# Editing an antibody against a bacterial DUF2171 protein

A histidine on a short helix sat between the two chains of the starting antibody, hydrogen-bonded to both. It belonged to the target, a bacterial DUF2171 domain-containing protein.

Target: MPDTSQIKEHMDVISSDKKTVGKVDHLEGADKIKLTKQSSPDGDHHHFIPVAWIDHVDQHVHLTKSGADITAHWEHEGRK

Starting antibody Fv: VH: QVQLQQSGAELVKPGASVKLSCKASGYTFTRLSMNWVRQRPEQGLEWIGWINPYNGLTQYNEKFKGKATLTTDTSSSTAYMQLSRLTSEDSAVYFCARTGSLGGLDYWGQGTLVTVSA VL: DIVMTQSPATLSVTPGDRVSLSCRASQSIRYDVHWYQQKSHESPRLLIKYAFFRESGIPSRFSGSGSGSDFTLSINSVEPEDVGVYYCQNYSDTQITFGAGTKLELK

Folding the sequences together gives this model.
Amino acid sequence: MPDTSQIKEHMDVISSDKKTVGKVDHLEGADKIKLTKQSSPDGDHHHFIPVAWIDHVDQHVHLTKSGADITAHWEHEGRK
Amino acid sequence: QVQLQQSGAELVKPGASVKLSCKASGYTFTRLSMNWVRQRPEQGLEWIGWINPYNGLTQYNEKFKGKATLTTDTSSSTAYMQLSRLTSEDSAVYFCARTGSLGGLDYWGQGTLVTVSA
Amino acid sequence: DIVMTQSPATLSVTPGDRVSLSCRASQSIRYDVHWYQQKSHESPRLLIKYAFFRESGIPSRFSGSGSGSDFTLSINSVEPEDVGVYYCQNYSDTQITFGAGTKLELK
Repeated sequence: MPDTSQIKEHMDVISSDKKTVGKVDHLEGADKIKLTKQSSPDGDHHHFIPVAWIDHVDQHVHLTKSGADITAHWEHEGRK
Repeated sequence: QVQLQQSGAELVKPGASVKLSCKASGYTFTRLSMNWVRQRPEQGLEWIGWINPYNGLTQYNEKFKGKATLTTDTSSSTAYMQLSRLTSEDSAVYFCARTGSLGGLDYWGQGTLVTVSA
Repeated sequence: DIVMTQSPATLSVTPGDRVSLSCRASQSIRYDVHWYQQKSHESPRLLIKYAFFRESGIPSRFSGSGSGSDFTLSINSVEPEDVGVYYCQNYSDTQITFGAGTKLELK
């Protein structure tokens, strides 16, 4: 299972097809990564990805899913 | 208390179209994608497609392209699937199912029976 | 597209048996598999996420294992209420694929 101990604020999050999908805002509980608002298409909402999508962590957080998969199914913070 | 409430059974003739609904409650509808799944007794579960109600993006199983059209109405928290040019092979139970925030299809509607009969 | 192959098609058991249901992917999917239970006349119910993680409210007798292309759902002591069909499911490249299911029935 993915080790989240090396994940830090502002790390880039990289898809399996090597696209930058966003930056870490923080870990949300034990099981999600909250991405910065600037990482969203509208610049105004957070998205969340499950830690289960992590492939490995080095200077970046690398995911097992393509950019298309991530943006299709990542949780949106919700509209006000 | 997440619920997906589906519309009632349909009896239709070959060549007709039908529009099924799936009303979501207990969560913010635009946060998560909605899936549709067909079940014929001998083929098990067949994924039809998903729709992201935040941005309207869809993806379809190639088998159902041209057959199914997915839409949402975010003001009523309702997902829709229109099935076109129905044949007897389309007789099945159709489920809506939500993509969970931690993965998997975590909540399912009760299913809608569609019967296509001459 | 990825094909998910489940075996056996039907498994007849006695309450208390330890059973294993197999799911094989046509290519490596790491641990990107989910398991569902469907009882007669009911909607499917999510059991296991990502090969290993039991969904909230699922009894501890259910467990998942495997990685790559070979996955197993285990029930360590079958109860009569476990009768139903079990499906594995992969989600990759924006597509969702189900296996054909394994029917679990009592002898």

That histidine was H73. Target residues carry no prefix, while H: and L: mark the binder's heavy and light chains, each numbered sequentially. All structures and effects here were predicted by a model, and real binding may differ.

Each design was compared with the template, the best binder up to that point. Edits were carried forward only when they produced a new template.

## S to A at position H:101, D to I at position L:93

According to the model, these edits likely weakened binding. H:S101 had hydrogen-bonded to K32 and rested against E75, while L:D93 made a backbone hydrogen bond to D69. Alanine removed a hydroxyl and isoleucine a charge, but with no reliable pose, neither could be singled out.

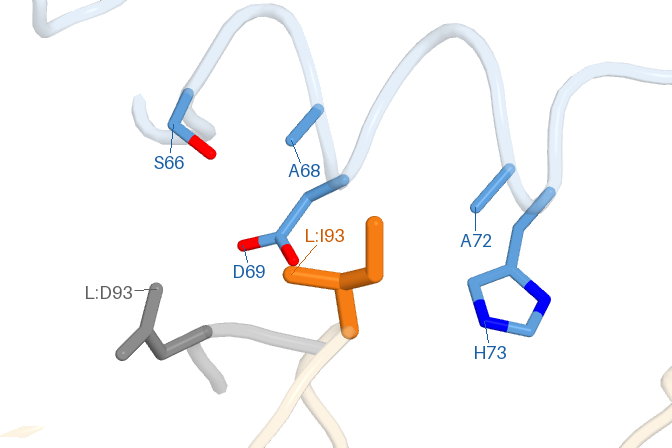
D to I at position L:93, overlaid on the template's pose near A68 and D69, with the old side chain gray, the new one orange and the target blue. The close-ups each come from a single predicted structure, whose polar contacts are dashed; a bond that most other predictions lack is treated as absent in the text.

## R to H at position H:31

With histidine here, the binder was expected to bind less avidly than the template. H:R31 had formed a salt bridge with E75 and hydrogen-bonded to the backbone of H76 and E77. The new complex was uncertain, but a shorter, mostly neutral histidine probably could not replace that salt bridge.

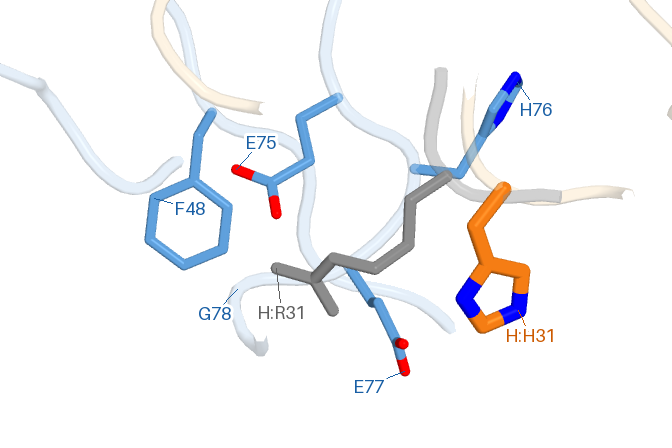
R to H at position H:31, beside E75, H76 and E77.

## Y to T at position H:54

Threonine gave a worse predicted grip. H:Y54 had hydrogen-bonded to D42 and leaned on H76. No dependable pose emerged, though a small, uncharged side chain may have given up those contacts without offering anything in return.

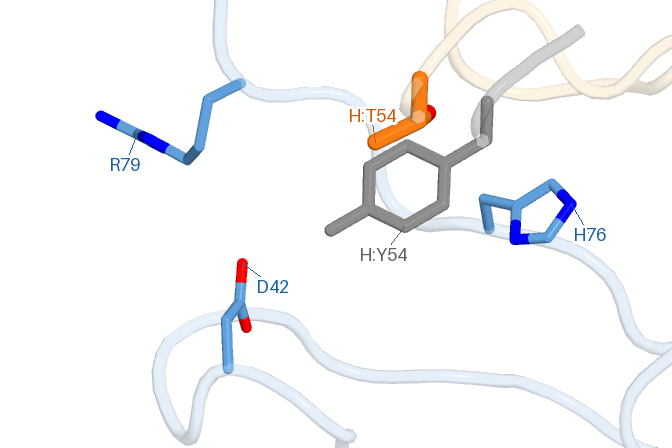
Y to T at position H:54, near D42, H76 and R79.

## T to Q at position H:30, L to K at position H:102

The model suggested that this pair diminished binding. H:T30 had only grazed H76, G78 and R79, whereas H:L102 lay against D31 and K32. A lysine beside K32 could have been repelled, but the pose was unresolved and the edits were not separated.

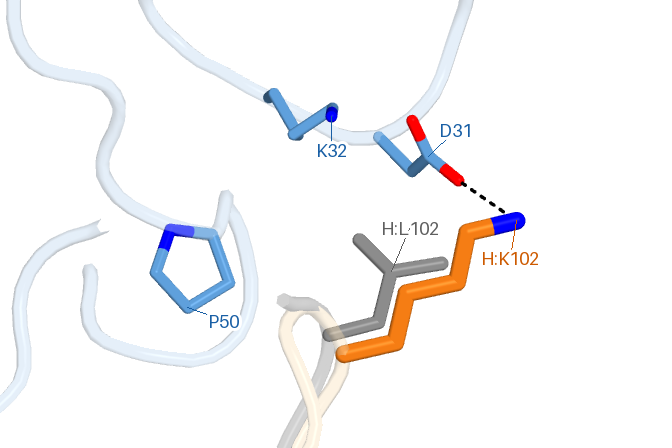
L to K at position H:102, near D31, K32 and P50.

## F to Y at position L:53

This design was predicted to bind less avidly than the template. L:F53 had rested on M1, a nonpolar partner with little to offer an added hydroxyl. The model could not settle on a pose, so the cause remained unclear.

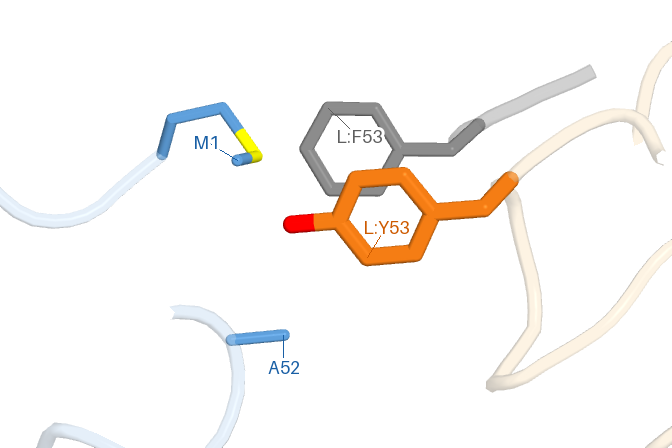
F to Y at position L:53, near M1 and A52.

## W to N at position H:50, T to Y at position L:94

With both edits, the modelled grip improved, and this design became the template. H:N50 kept tryptophan's hydrogen bond and packing with H73 but let go of A72. L:Y94 preserved threonine's contacts with A68 and D69.

The gains lay nearby: H:N55 hydrogen-bonded to the T71 backbone, H:L57 settled against T71, and H:Q59 hydrogen-bonded to D69. Some packing on E75 and T64 was lost. Removing the bulky tryptophan may have let the heavy-chain loop approach the helix, though this comparison alone could not apportion credit.

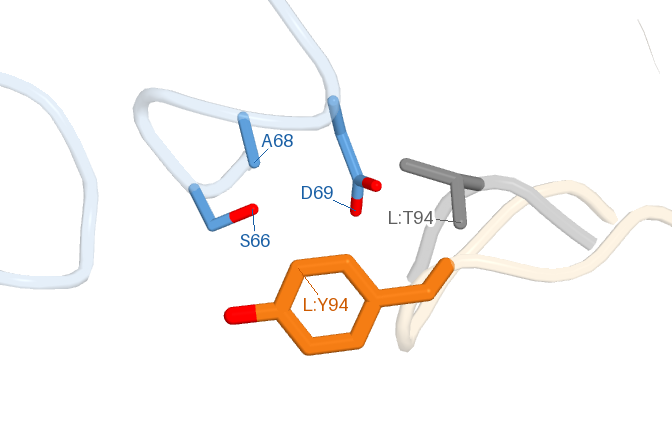
T to Y at position L:94, beside S66, A68 and D69.

## D to Y at position L:32

By the model's account, tyrosine likely weakened binding sharply. L:D32 had formed a salt bridge with K65, which a bulky neutral ring cannot reproduce. That loss was a plausible cause, although the variant could not be placed with confidence.

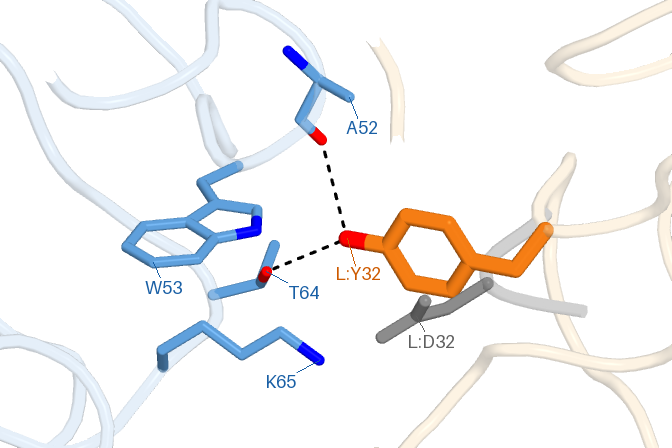
D to Y at position L:32, near W53, T64 and K65.

## G to R at position H:103, Y to D at position L:31

This binder was expected to bind far less avidly than the template. H:G103 had just brushed P50, while L:Y31 lay against P2 and A52 and hydrogen-bonded to the A52 backbone. Arginine may have crowded the interface, or aspartate may have given up useful packing. No trustworthy pose was available to distinguish them.

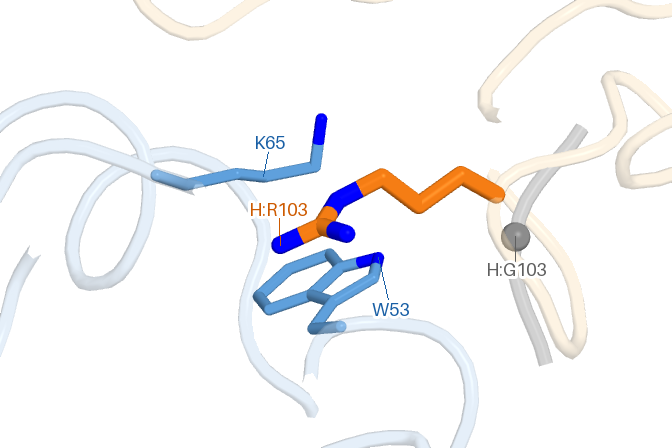
G to R at position H:103, overlaid on the template's pose near W53 and K65.

## Y to D at position H:54

Aspartate gave a much better predicted grip and established a new template. Tyrosine had hydrogen-bonded to D42 and touched H47 and H76. H:D54 kept the H76 contact and formed a salt bridge with R79. Since the similarly small threonine had fared poorly, the negative charge probably mattered more than the reduction in size.

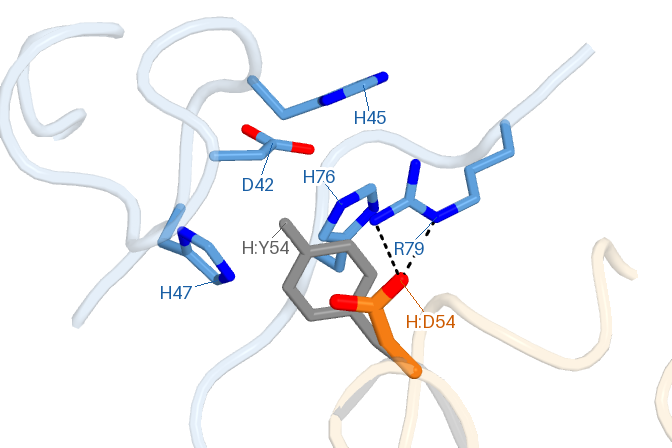
Y to D at position H:54, near D42, H47, H76 and R79.

## N to D at position H:52

The model indicated that this edit likely cost a great deal of binding. H:N52 had hydrogen-bonded to the T71 backbone and touched A72. H:D52 engaged H76 instead, and H:N55 and H:L57 also lost T71. Asparagine can donate a hydrogen bond to a backbone carbonyl, while charged aspartate cannot, which may explain why the loop let go.

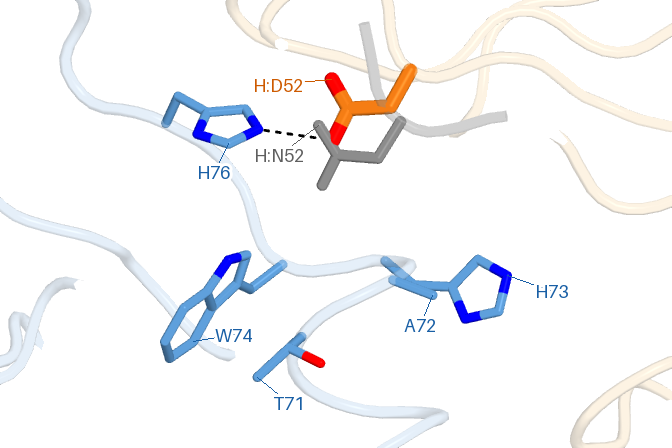
N to D at position H:52, near T71, A72 and H76.

## Y to F at position L:91

With phenylalanine, predicted binding was far less avid than the template's. L:Y91 had hydrogen-bonded to D69 and H73. L:F91 still touched K65 and H73 and kept a backbone hydrogen bond to K65, but the bonds to D69 and H73 vanished with the hydroxyl. L:D93 also ended up close to the like-charged D69. Packing alone seemed insufficient here.

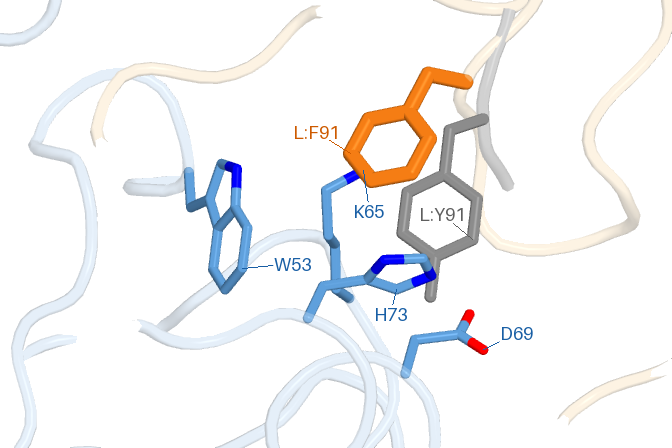
Y to F at position L:91, beside K65, D69 and H73.

## D to M at position H:54, F to Y at position L:53

Together, these edits left the modelled grip much worse, with no credible pose. Methionine could not sustain H:D54's salt bridge with R79, and the tyrosine, replacing the ring against M1, had already fared poorly alone. Both may have contributed.

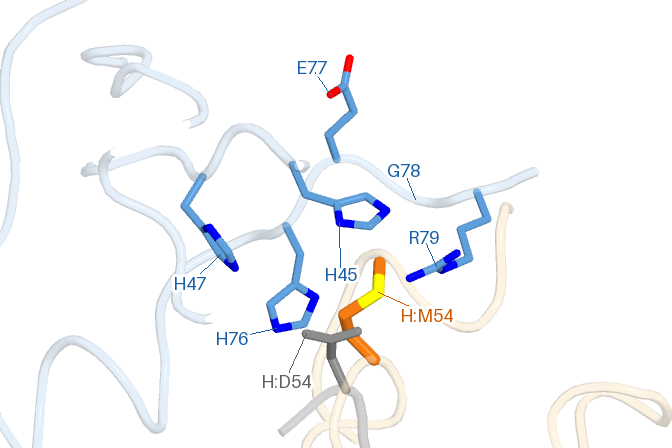
D to M at position H:54, near H76 and R79.

## N to W at position H:50

Going by the model, restoring tryptophan likely reduced binding greatly. Like asparagine, it touched and hydrogen-bonded to H73, and it also reached A72. However, H:N52 lost A72, and both H:N52 and H:N55 lost their bonds to the T71 backbone. New contacts with G78 and R79 did not compensate.

This reversal isolated the value of H:N50 in this template, apparently as a side chain small enough to let its neighbors reach the helix.

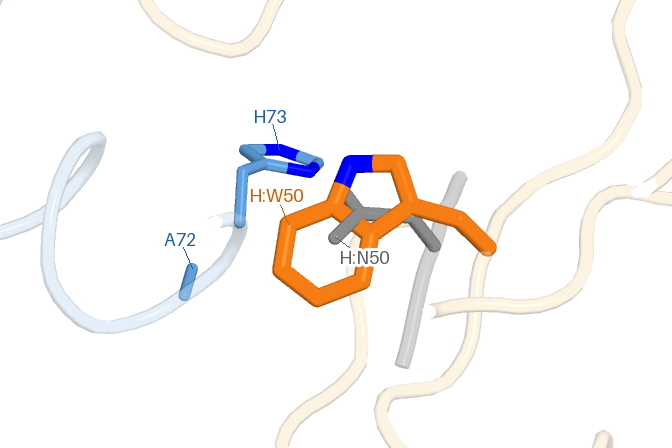
N to W at position H:50, beside A72 and H73.

## T to F at position H:28, T to I at position H:99

This pair was expected to bind much less avidly than the template. H:F28 rested on G78, which threonine had only skimmed, but H:I99 lacked the hydroxyl that had bonded to H73 and made no stable target contact.

The pose shifted too. H:N50 lost its bond to H73, and H:R31 traded its bonds to H76 and E77 for a salt bridge with E28 and a position near the like-charged K32. Either edit could have driven the move.

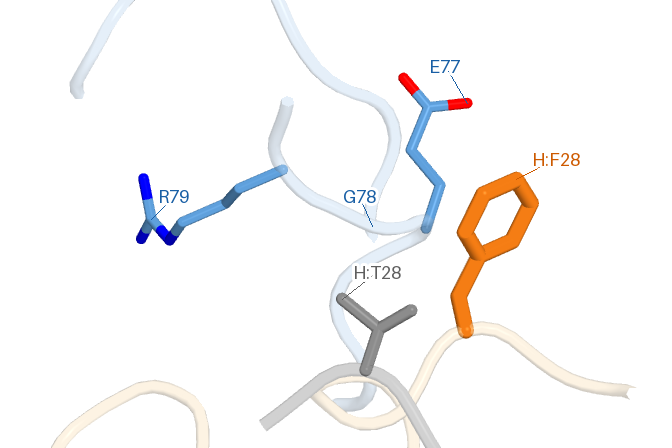
T to F at position H:28, near E77, G78 and R79.

## L to F at position H:57

The larger ring made the predicted grip far worse. H:L57 had rested on T71, whereas H:F57 lay against A68 and A72. Across the interface, L:Y91 lost its packing and hydrogen bonds with D69, suggesting that the extra bulk altered how the helix sat between the chains.

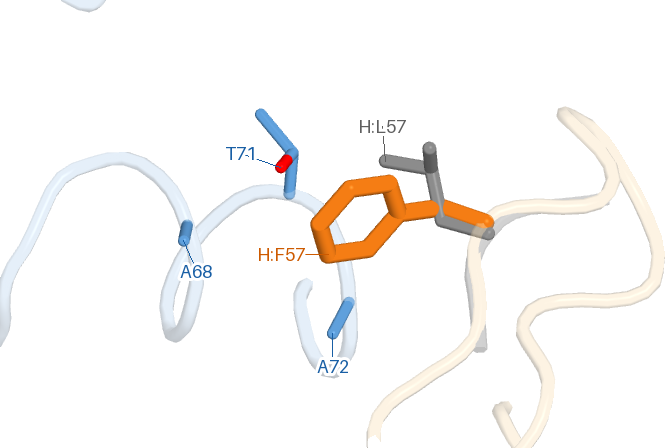
L to F at position H:57, beside A68, T71 and A72.

## Y to R at position L:91

From the model's perspective, arginine likely enhanced binding, and this design became the template. L:R91 replaced tyrosine's hydrogen bonds to D69 and H73 with a salt bridge to D69. It kept the packing and backbone bond with K65, despite their like charges.

Elsewhere, H:L57 gained contact with A72 and H:S101 bonded to K32, while L:Y50 lost its bond to W53 and L:Y94 left S66 and A68. Taken with the phenylalanine result, this suggested that the position needed a polar partner for D69 more than an aromatic ring.

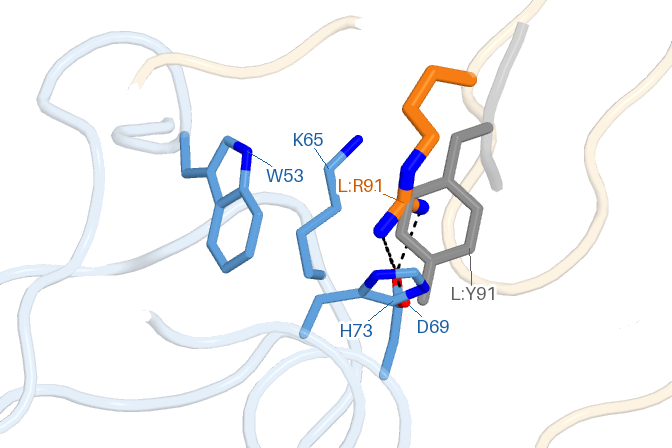
Y to R at position L:91, beside K65, D69 and H73.

## What the target wants

The best design overall carried H:N50, H:D54, L:R91 and L:Y94. It had a confidently modelled interface and was predicted to bind far better than the starting antibody.

Final antibody Fv: VH: QVQLQQSGAELVKPGASVKLSCKASGYTFTRLSMNWVRQRPEQGLEWIGNINPDNGLTQYNEKFKGKATLTTDTSSSTAYMQLSRLTSEDSAVYFCARTGSLGGLDYWGQGTLVTVSA VL: DIVMTQSPATLSVTPGDRVSLSCRASQSIRYDVHWYQQKSHESPRLLIKYAFFRESGIPSRFSGSGSGSDFTLSINSVEPEDVGVYYCQNRSDYQITFGAGTKLELK

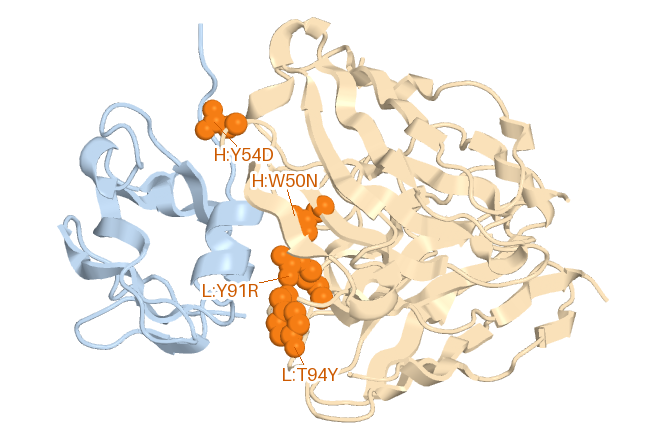
The final complex, with the target pale blue, the binder pale orange and side chains that differ from the start shown as orange spheres.

The predictions favored complementary charges around the site: H:D54 for R79, L:R91 for D69, H:R31 for E75 and L:D32 for K65. At the central helix, they favored compact polar side chains, with H:N50 and H:T99 bonding to H73 and H:N52 and H:N55 to the T71 backbone. Nonpolar packing came from H:L57 on T71 and A72, and L:F53 on M1. L:Y94 was never tested alone, so its contribution remained unknown.

The changes to avoid, by the same predictions, were large rings at H:50 or H:57, an acid at H:52, a hydroxyl on L:F53, and any that broke those salt bridges or left L:91 without a polar group for D69.